The starting design is a nanobody modelled against an ABM domain-containing protein from Bacillaceae, with all three of its CDR loops resting on the target.

Target: MLIIHAKSFVKPEFKEEYLEKVNVMIAGSRKEEGNVSYSLFQDTENENAFMMVEVWRDAEAVALHEKSDHFVQFVTNAKEFFSAPLELKVFAGEEAKLS

Starting nanobody: QVQLVESGGGLVQPGGSLRLSCVASGFTGPFAFFATDGWFRQAPGKEREGLSRIDILNPGFTSYSDSVKGRFTISRDNAKNTVYLQMNSLKPEDTAVYYCARFPPYGSGSGRADYWGQGTQVTVSS

Predicted structure:
């Protein structure tokens, strides 16, 4: 299972458009067979910083996601929204069982 | 399977210009969309020097070393998966092997480049 944290820094003047476009991305991503979860969070200490928290079945699922229309359209249109480079971390593992 | 391949090196007179190209192939996932590309050089007997860096997602995010700022310009053609270094006002001190490199996304890894090209020779001489 792959867990992705993608932190975005959005120009204030493009925040509304970013949120509209990212909601389309979220809806498309959640329909993919390999997607376990896909959710956007806002940093309470920086209203212009957002984190996408993604959980994918495996690396093949992520590869298919990156070829999807909703992904390609989002990254093509997203260039104007960001005030800084995207920060990204990828973790591999499984959900721990609670005893 | 992943490759970075430089081209465009050669012999040029002082004050001249060259444009280097680096074609990336085989990259998928975070290294295809969220990574950054950079240019480095190494002269004989010297340490490898970082020259410039460009963000793949947002090519307007660039940086330059003081040694080349104002003379060199990094750019990217995302349709061709190619990064360029336009080198103007070349000096004999710019003579080196030039490498392109790809870094992991910001916030990941050690901050060092994970992938390197084979290099292209640039010689600035009369």
């Amino acid at each position: 299972m792959l867990i992705i944290h993608a932190k975005s820094f959005v120009k204030p003047e493009f925040k509304e458009e970013y949120l509209e476009k990212v909601n389309v991305m979220i809806a498309g991503s959640r329909k993919e067979e390999g997607n376990v979860s896909y959710s956007l969070f806002q940093d309470t200490e920086n209203e212009n910083a957002f984190m996408m928290v993604e959980v994918w079945r495996d690396a093949e699922a992520v590869a298919l996601h990156e070829k999807s229309d909703h992904f390609v359209q989002f990254v093509t249109n997203a260039k104007e929204f960001f005030s800084a480079p995207l920060e990204l971390k990828v973790f591999a593992g499984e959900e721990a069982k609670l005893s | 399977q992943v490759q970075l391949v430089e081209s465009g090196g050669g012999l040029v007179q002082p004050g001249g210009s060259l444009r280097l190209s680096c074609v990336a192939s085989g990259f998928t996932g975070p290294f295809a969309f969220f990574a950054t590309d950079g240019w480095f050089r190494q002269a004989p007997g010297k340490e490898r020097e970082g020259l410039s860096r460009i963000d793949i997602l947002n090519p307007g995010f660039t940086s330059y070393s003081d040694s080349v700022k104002g003379r060199f310009t990094i750019s990217r053609d995302n349709a061709k998966n190619t990064v360029y270094l336009q080198m103007n006002s070349l000096k004999p001190e710019d003579t080196a092997v030039y490498y392109c490199a790809r870094f992991p996304p910001y916030g990941s890894g050690s901050g060092r480049a994970d992938y390197w090209g084979q290099g292209t020779q640039v010689t600035v001489s009369s």

Residues are numbered sequentially along each chain, not by an antibody scheme. In CDR1, F33 and F34 lie against target F71, on a helix. In CDR2, L57, N58 and F61 follow the target from K79 through the loop ending near P85. In CDR3, P105 and Y106 meet the target strand that carries L88. All structures and binding outcomes here come from computation rather than experiment.

Problem: Each mutant is made from the working design, the best so far, beginning with the starting nanobody. Its F33 lies against target E66 and F71. What does the change F33L do?

Solution: Predicted binding is about the same, so the change is not kept. Leucine only grazes target F71 and the pose shifts. Binder F31 picks up target I4, V62 and E66, while binder P30, L57 and Y106 give up contacts, so gains and losses may cancel.

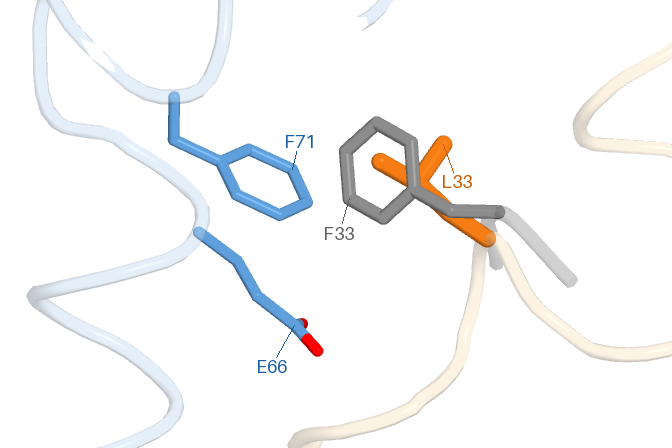
F33L is shown with target E66 and F71, with the old side chain gray, the new one orange and the target residues blue. In every panel, a dashed line is a polar contact in that particular model; the text follows the consensus of the predictions, so the two can differ.

Problem: Binder G107, in CDR3, brushes target L88 and K89. How does G107N fare?

Solution: This mutant is expected to be a weaker binder and is set aside. It has no reliable pose, but one possibility is that the loop needs glycine's small size or flexibility.

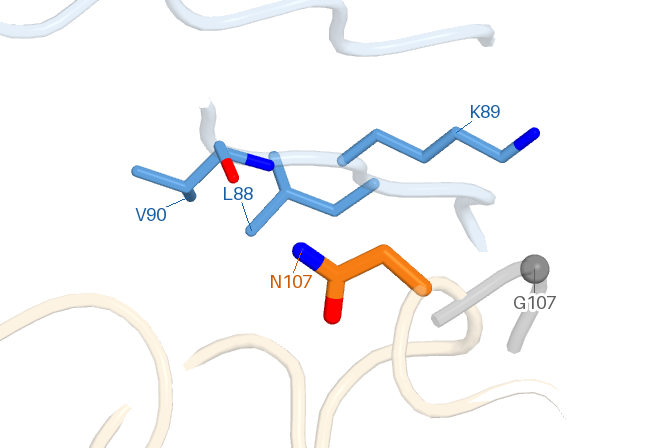
G107N is laid onto the working design's pose beside target L88, K89 and V90.

Problem: Binder N58 rests against target K79. What happens when N58F replaces its amide with an aromatic ring?

Solution: Predicted binding is weaker, and asparagine stays. The mutant cannot be placed with confidence; a rigid, bulky ring may fit poorly here.

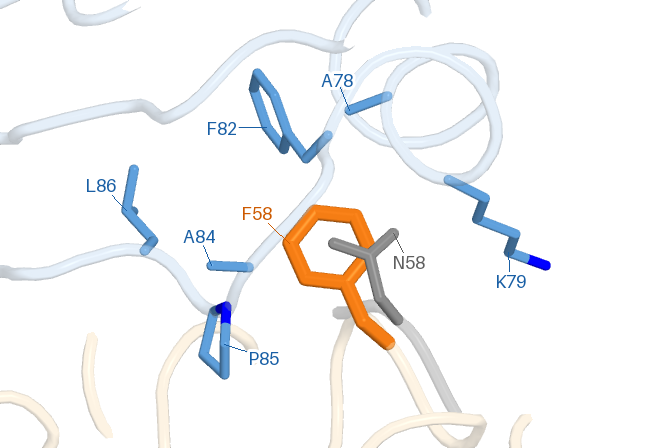
N58F is shown among target A78, K79, F82, A84, P85 and L86.

Problem: Binder F34 sits on a hydrophobic patch made of target F71, L86 and L88. What follows from F34P?

Solution: A weaker binder is expected, with no dependable pose, so F34 remains. Proline removes the aromatic ring and constrains the backbone, and either could be the cause.

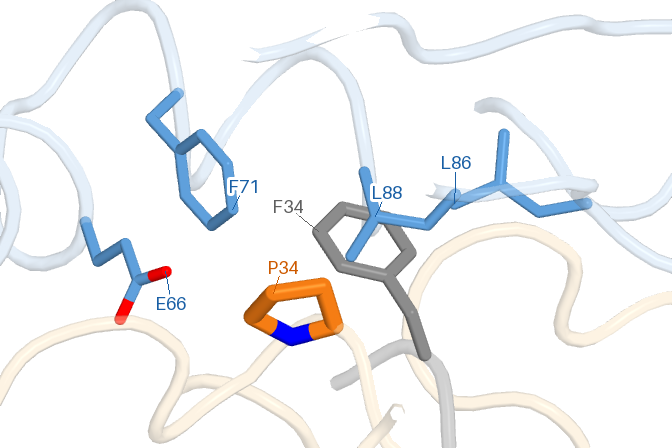
F34P is shown with target E66, F71, L86 and L88.

Problem: Serine is smaller than asparagine. What does G107S do at the glycine that skims target L88 and K89?

Solution: Predicted binding is again weaker and the pose uncertain, so glycine stays. Even a small side chain seems to disturb this part of CDR3.

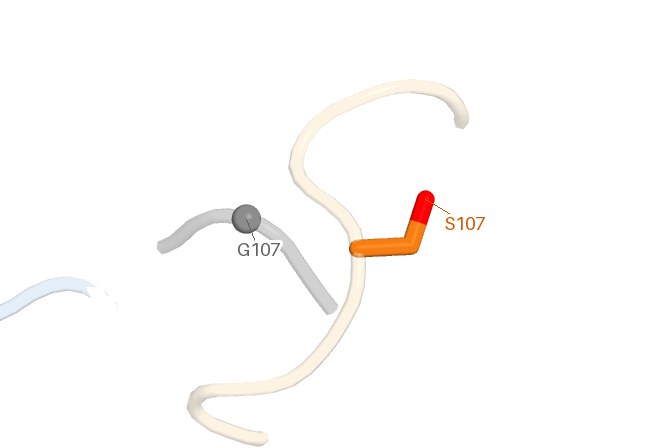
G107S is laid onto the working design's pose, with no target residue near enough to draw.

Problem: The backbone of binder G29, in CDR1, forms a hydrogen bond with target E66. How does G29V compare?

Solution: It is expected to be a weaker binder and is dropped. No trustworthy pose emerges, though branched valine may restrict a backbone shape that glycine adopts easily.

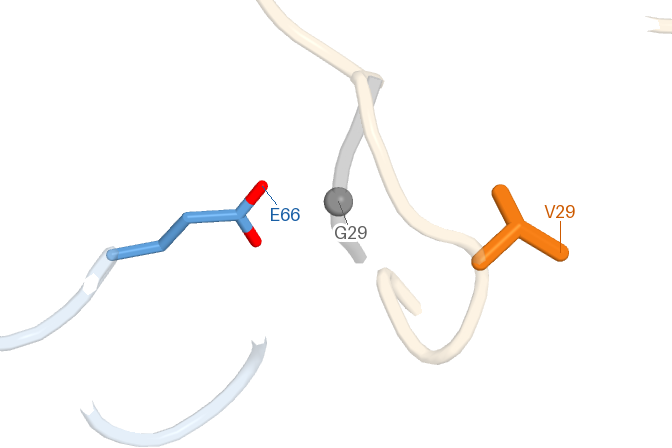
G29V is laid onto the working design's pose near target E66.

Problem: Binder S108, in CDR3, makes only glancing contact with target L88. What comes of enlarging it with S108W?

Solution: Predicted binding weakens, and serine is retained. The mutant's placement is unclear; perhaps there is no room for an indole ring beside the target strand.

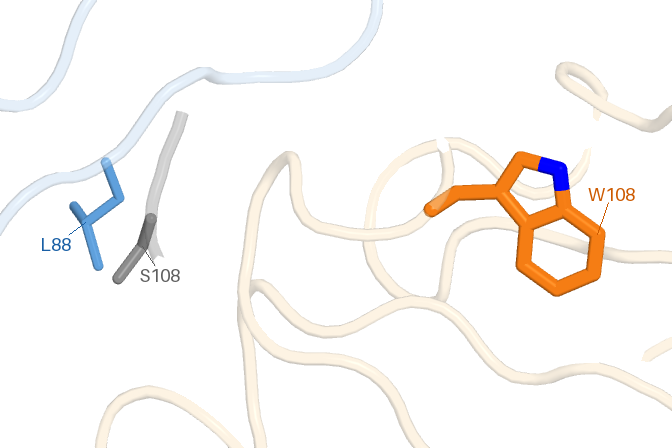
S108W is laid onto the working design's pose near target L88.

Problem: Binder F33 contacts both the acidic E66 and the aromatic F71 of the target. What does a positive charge, F33R, do?

Solution: Predicted binding is essentially unchanged, and the working design stands. Arginine lies against target F71 and hydrogen bonds to the backbone of target E66. Binder P30 moves from target L88 to V62 and A63, and other contacts come and go. The position appears tolerant of quite different side chains.

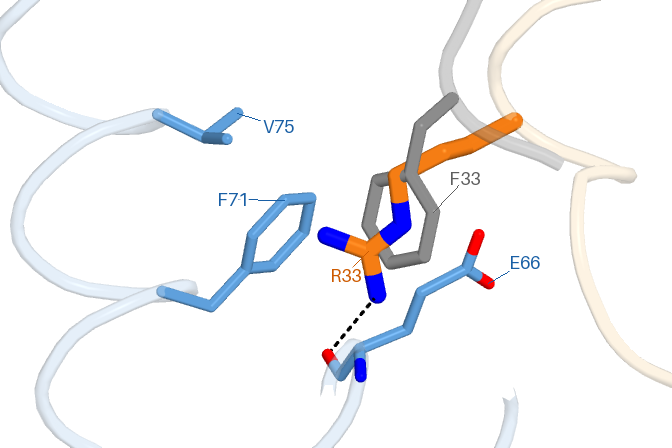
F33R is shown with target E66, F71 and V75.

Problem: Binder Y106 leans on target P85 and E87, and its backbone hydrogen bonds to that of target L88. What is the effect of Y106W?

Solution: The mutant is expected to be a weaker binder and is not taken forward. With no reliable pose, crowding by the larger ring is only a guess.

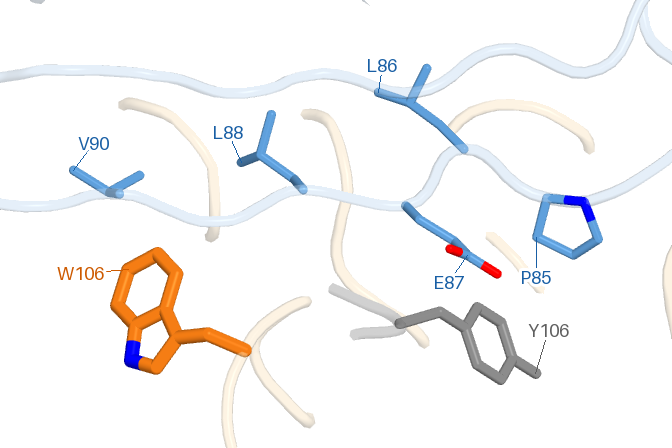
Y106W is laid onto the working design's pose beside target P85, L86, E87, L88 and V90.

Problem: What if Y106I instead replaces that tyrosine, on target P85 and E87, with a branched aliphatic side chain?

Solution: Predicted binding is far stronger, and this mutant becomes the working design. Isoleucine keeps the contact with target P85 and the backbone bond to target L88. Binder F31 gains target L2 and I4, binder P30 trades target L88 for V62, and binder L57 leaves target F82. Isoleucine favors extended backbones, so it may steady the pairing with the target strand and let CDR1 settle.

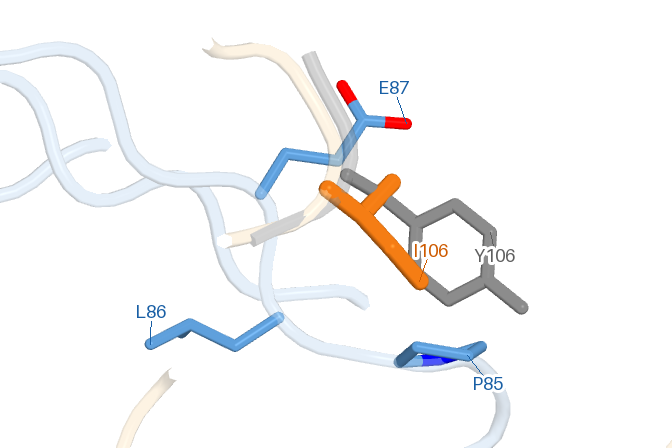
Y106I is shown with target P85, L86 and E87.

Problem: Binder T36, in CDR1, has no consistent contact with the target. Does removing a methyl group, T36S, matter?

Solution: Predicted binding stays about level, so threonine remains. Serine makes no lasting contact either, and although binder I106 now reaches target E87, that brings no clear benefit.

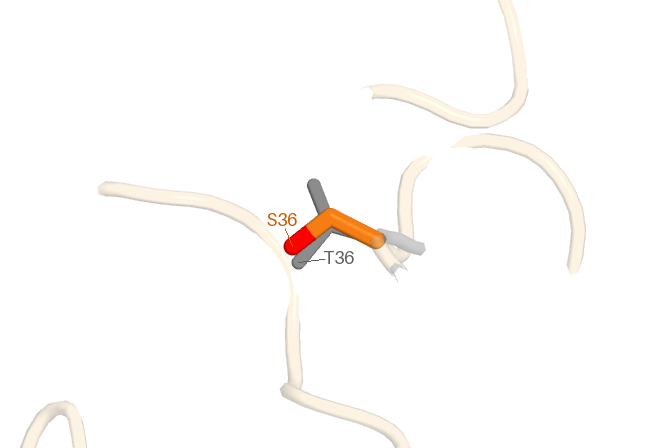
T36S is shown with no target residue close enough to draw.

Problem: Binder F34 still covers target F71, L86 and L88. How does another hydrophobic residue, in F34L, perform?

Solution: A far weaker binder is expected, and the change is discarded. The pose becomes uncertain. Hydrophobicity alone seems insufficient, perhaps because leucine cannot span the patch as a broad ring does.

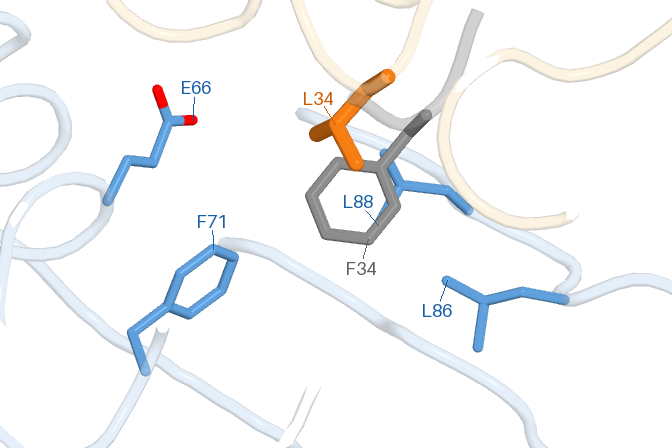
F34L is shown beside target E66, F71, L86 and L88.

Problem: F34Y adds a hydroxyl to the ring that lies on target F71, L86 and L88. What is the result?

Solution: Predicted binding is weaker, so phenylalanine stays. Tyrosine touches the same residues, but binder F31 loses target L88. The polar hydroxyl probably suits these oily surroundings poorly.

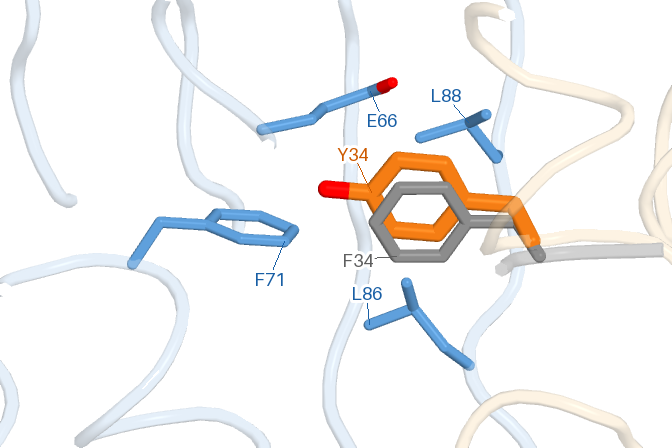
F34Y is shown beside target E66, F71, L86 and L88.

Problem: Binder G107, now next to I106, lightly touches target L88 and K89. What does G107I do?

Solution: This mutant is expected to be a far weaker binder, and glycine is kept. The isoleucine reaches target V90, and binder S108 forms a backbone bond with that residue. Despite these and other gains, binder F31, N58 and I106 lose target L88, K79 and P85, respectively. Making room for a side chain here seems to unsettle the wider interface.

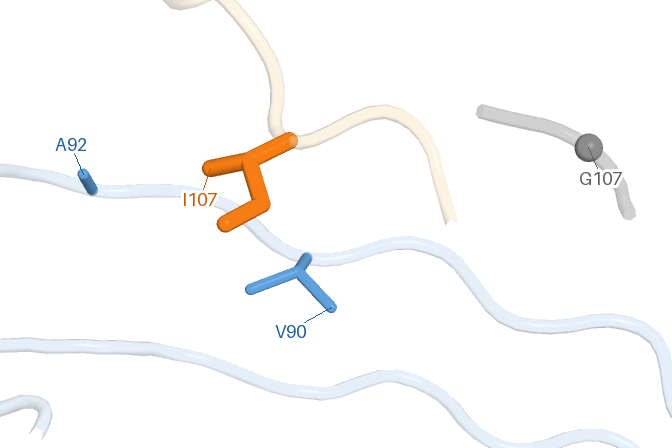
G107I is shown with target V90 and A92, with the earlier binder laid onto the new pose.

Problem: Binder N58 lies against target K79 and now also hydrogen bonds to its backbone. How does N58M fare?

Solution: There is little difference in predicted binding, and asparagine stays. Methionine loses the hydrogen bond but contacts target K79, F82 and L86, which may compensate. Its flexibility could explain why it is tolerated where phenylalanine is not.

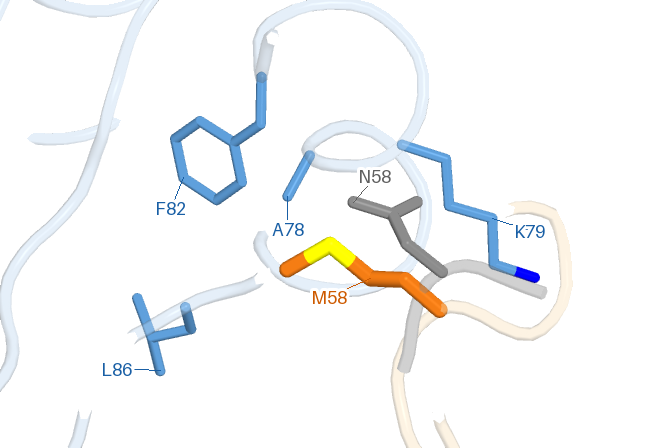
N58M is shown with target A78, K79, F82 and L86.

Problem: Binder I106 rests on target P85 and pairs its backbone with target L88. What happens with I106A?

Solution: Predicted binding is far weaker, so isoleucine remains. Alanine preserves the backbone bond and touches target E87, but loses target P85. The backbone bond alone therefore seems not to be enough, and isoleucine's bulk or strand preference probably matters.

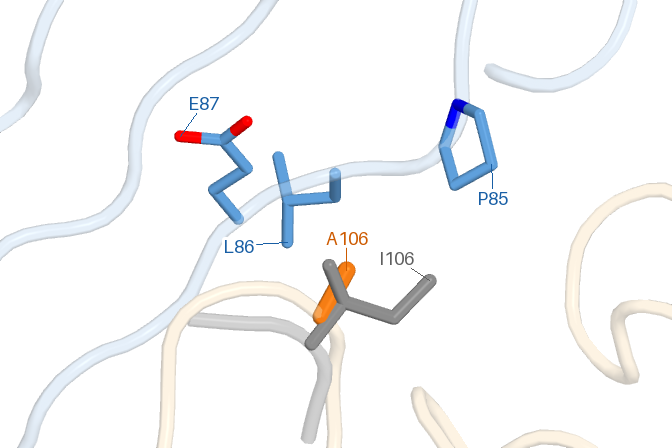
I106A is shown with target P85, L86 and E87.

Problem: Binder A35, in CDR1, makes no lasting contact with the target. What does the longer, polar side chain of A35Q do?

Solution: The mutant is expected to be a stronger binder and becomes the working design. Glutamine has no consistent target contact either, so the contacts do not explain the gain.

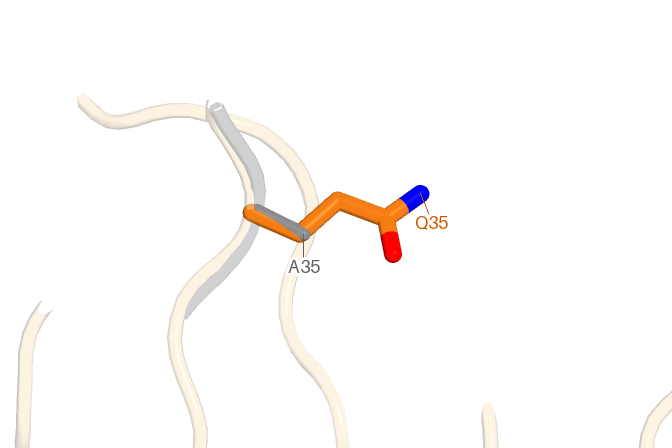
A35Q is shown with no target residue close enough to draw.

Problem: In this working design, binder S108 shares a backbone hydrogen bond with target L88. What follows from adding a methyl group with S108T?

Solution: Weaker binding is predicted, and serine stays. Threonine loses that bond and only brushes target L88, although the backbone of binder G107 gains a hydrogen bond to target K89. As with tryptophan, extra bulk may push the loop out of position.

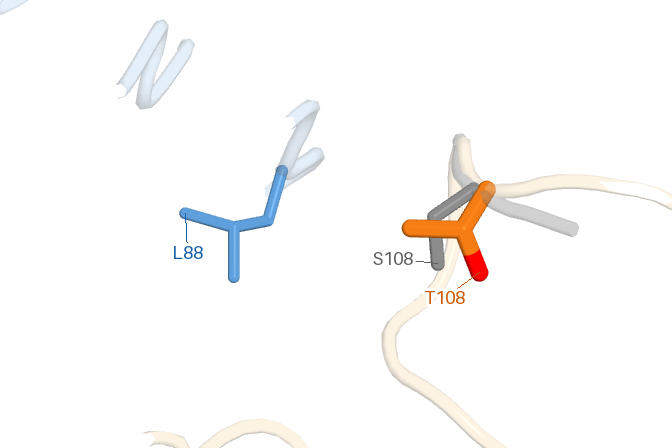
S108T is shown with target L88.

Problem: With I106 and Q35 in place, binder F33 lies against target F71. What does F33L do in this setting?

Solution: Predicted binding is stronger, and the change joins the working design. Leucine holds the contact with target F71, and binder P30 gains target A59. The same change is neutral in the starting design, where leucine hardly reaches target F71, so its value appears to depend on how the rest of the nanobody sits.

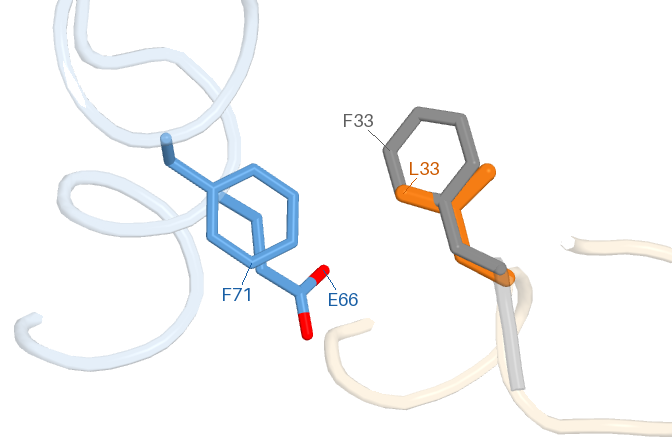
F33L is shown with target E66 and F71.

The best design overall carries F33L, A35Q and Y106I, and is expected to be a far stronger binder than the starting nanobody. Its interface is predicted with confidence.

Final nanobody: QVQLVESGGGLVQPGGSLRLSCVASGFTGPFALFQTDGWFRQAPGKEREGLSRIDILNPGFTSYSDSVKGRFTISRDNAKNTVYLQMNSLKPEDTAVYYCARFPPIGSGSGRADYWGQGTQVTVSS

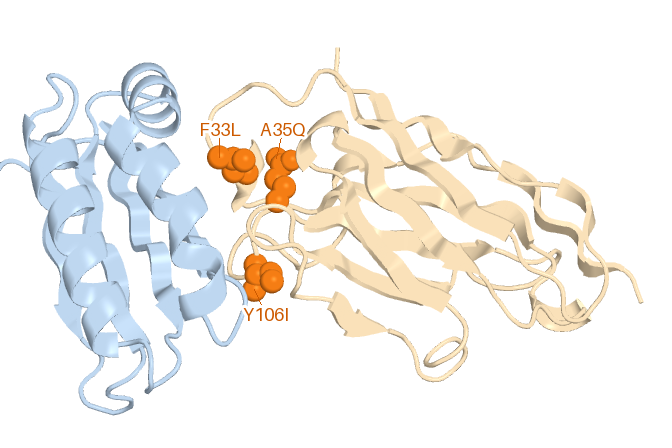
The whole final complex is shown with the target pale blue, the binder pale orange and the side chains that differ from the start as orange spheres.

Against this target, the predictions favor a largely hydrophobic interface supported by backbone hydrogen bonds. Binder position 34 does best with phenylalanine over target F71, L86 and L88. Position 106 does best with compact, branched isoleucine, which lies on target P85 and E87 while pairing its backbone with target L88. Around these, binder P30 covers target A59, V62 and A63, binder F31 reaches target L2, I4, V62, L88 and V90, and binder F61 lies along the target loop from F82 to P85, although no mutant tests those positions.

Binder position 33, beside target F71, is more forgiving, with leucine favored once I106 and Q35 are present. Position 58 accepts asparagine or flexible methionine against target K79, and glutamine is favored over alanine at 35 for no evident reason. The predictions argue against replacing the binder's glycine at 107, putting valine at 29, enlarging S108, placing phenylalanine at 58, swapping out F34, or using an aromatic ring or alanine at 106.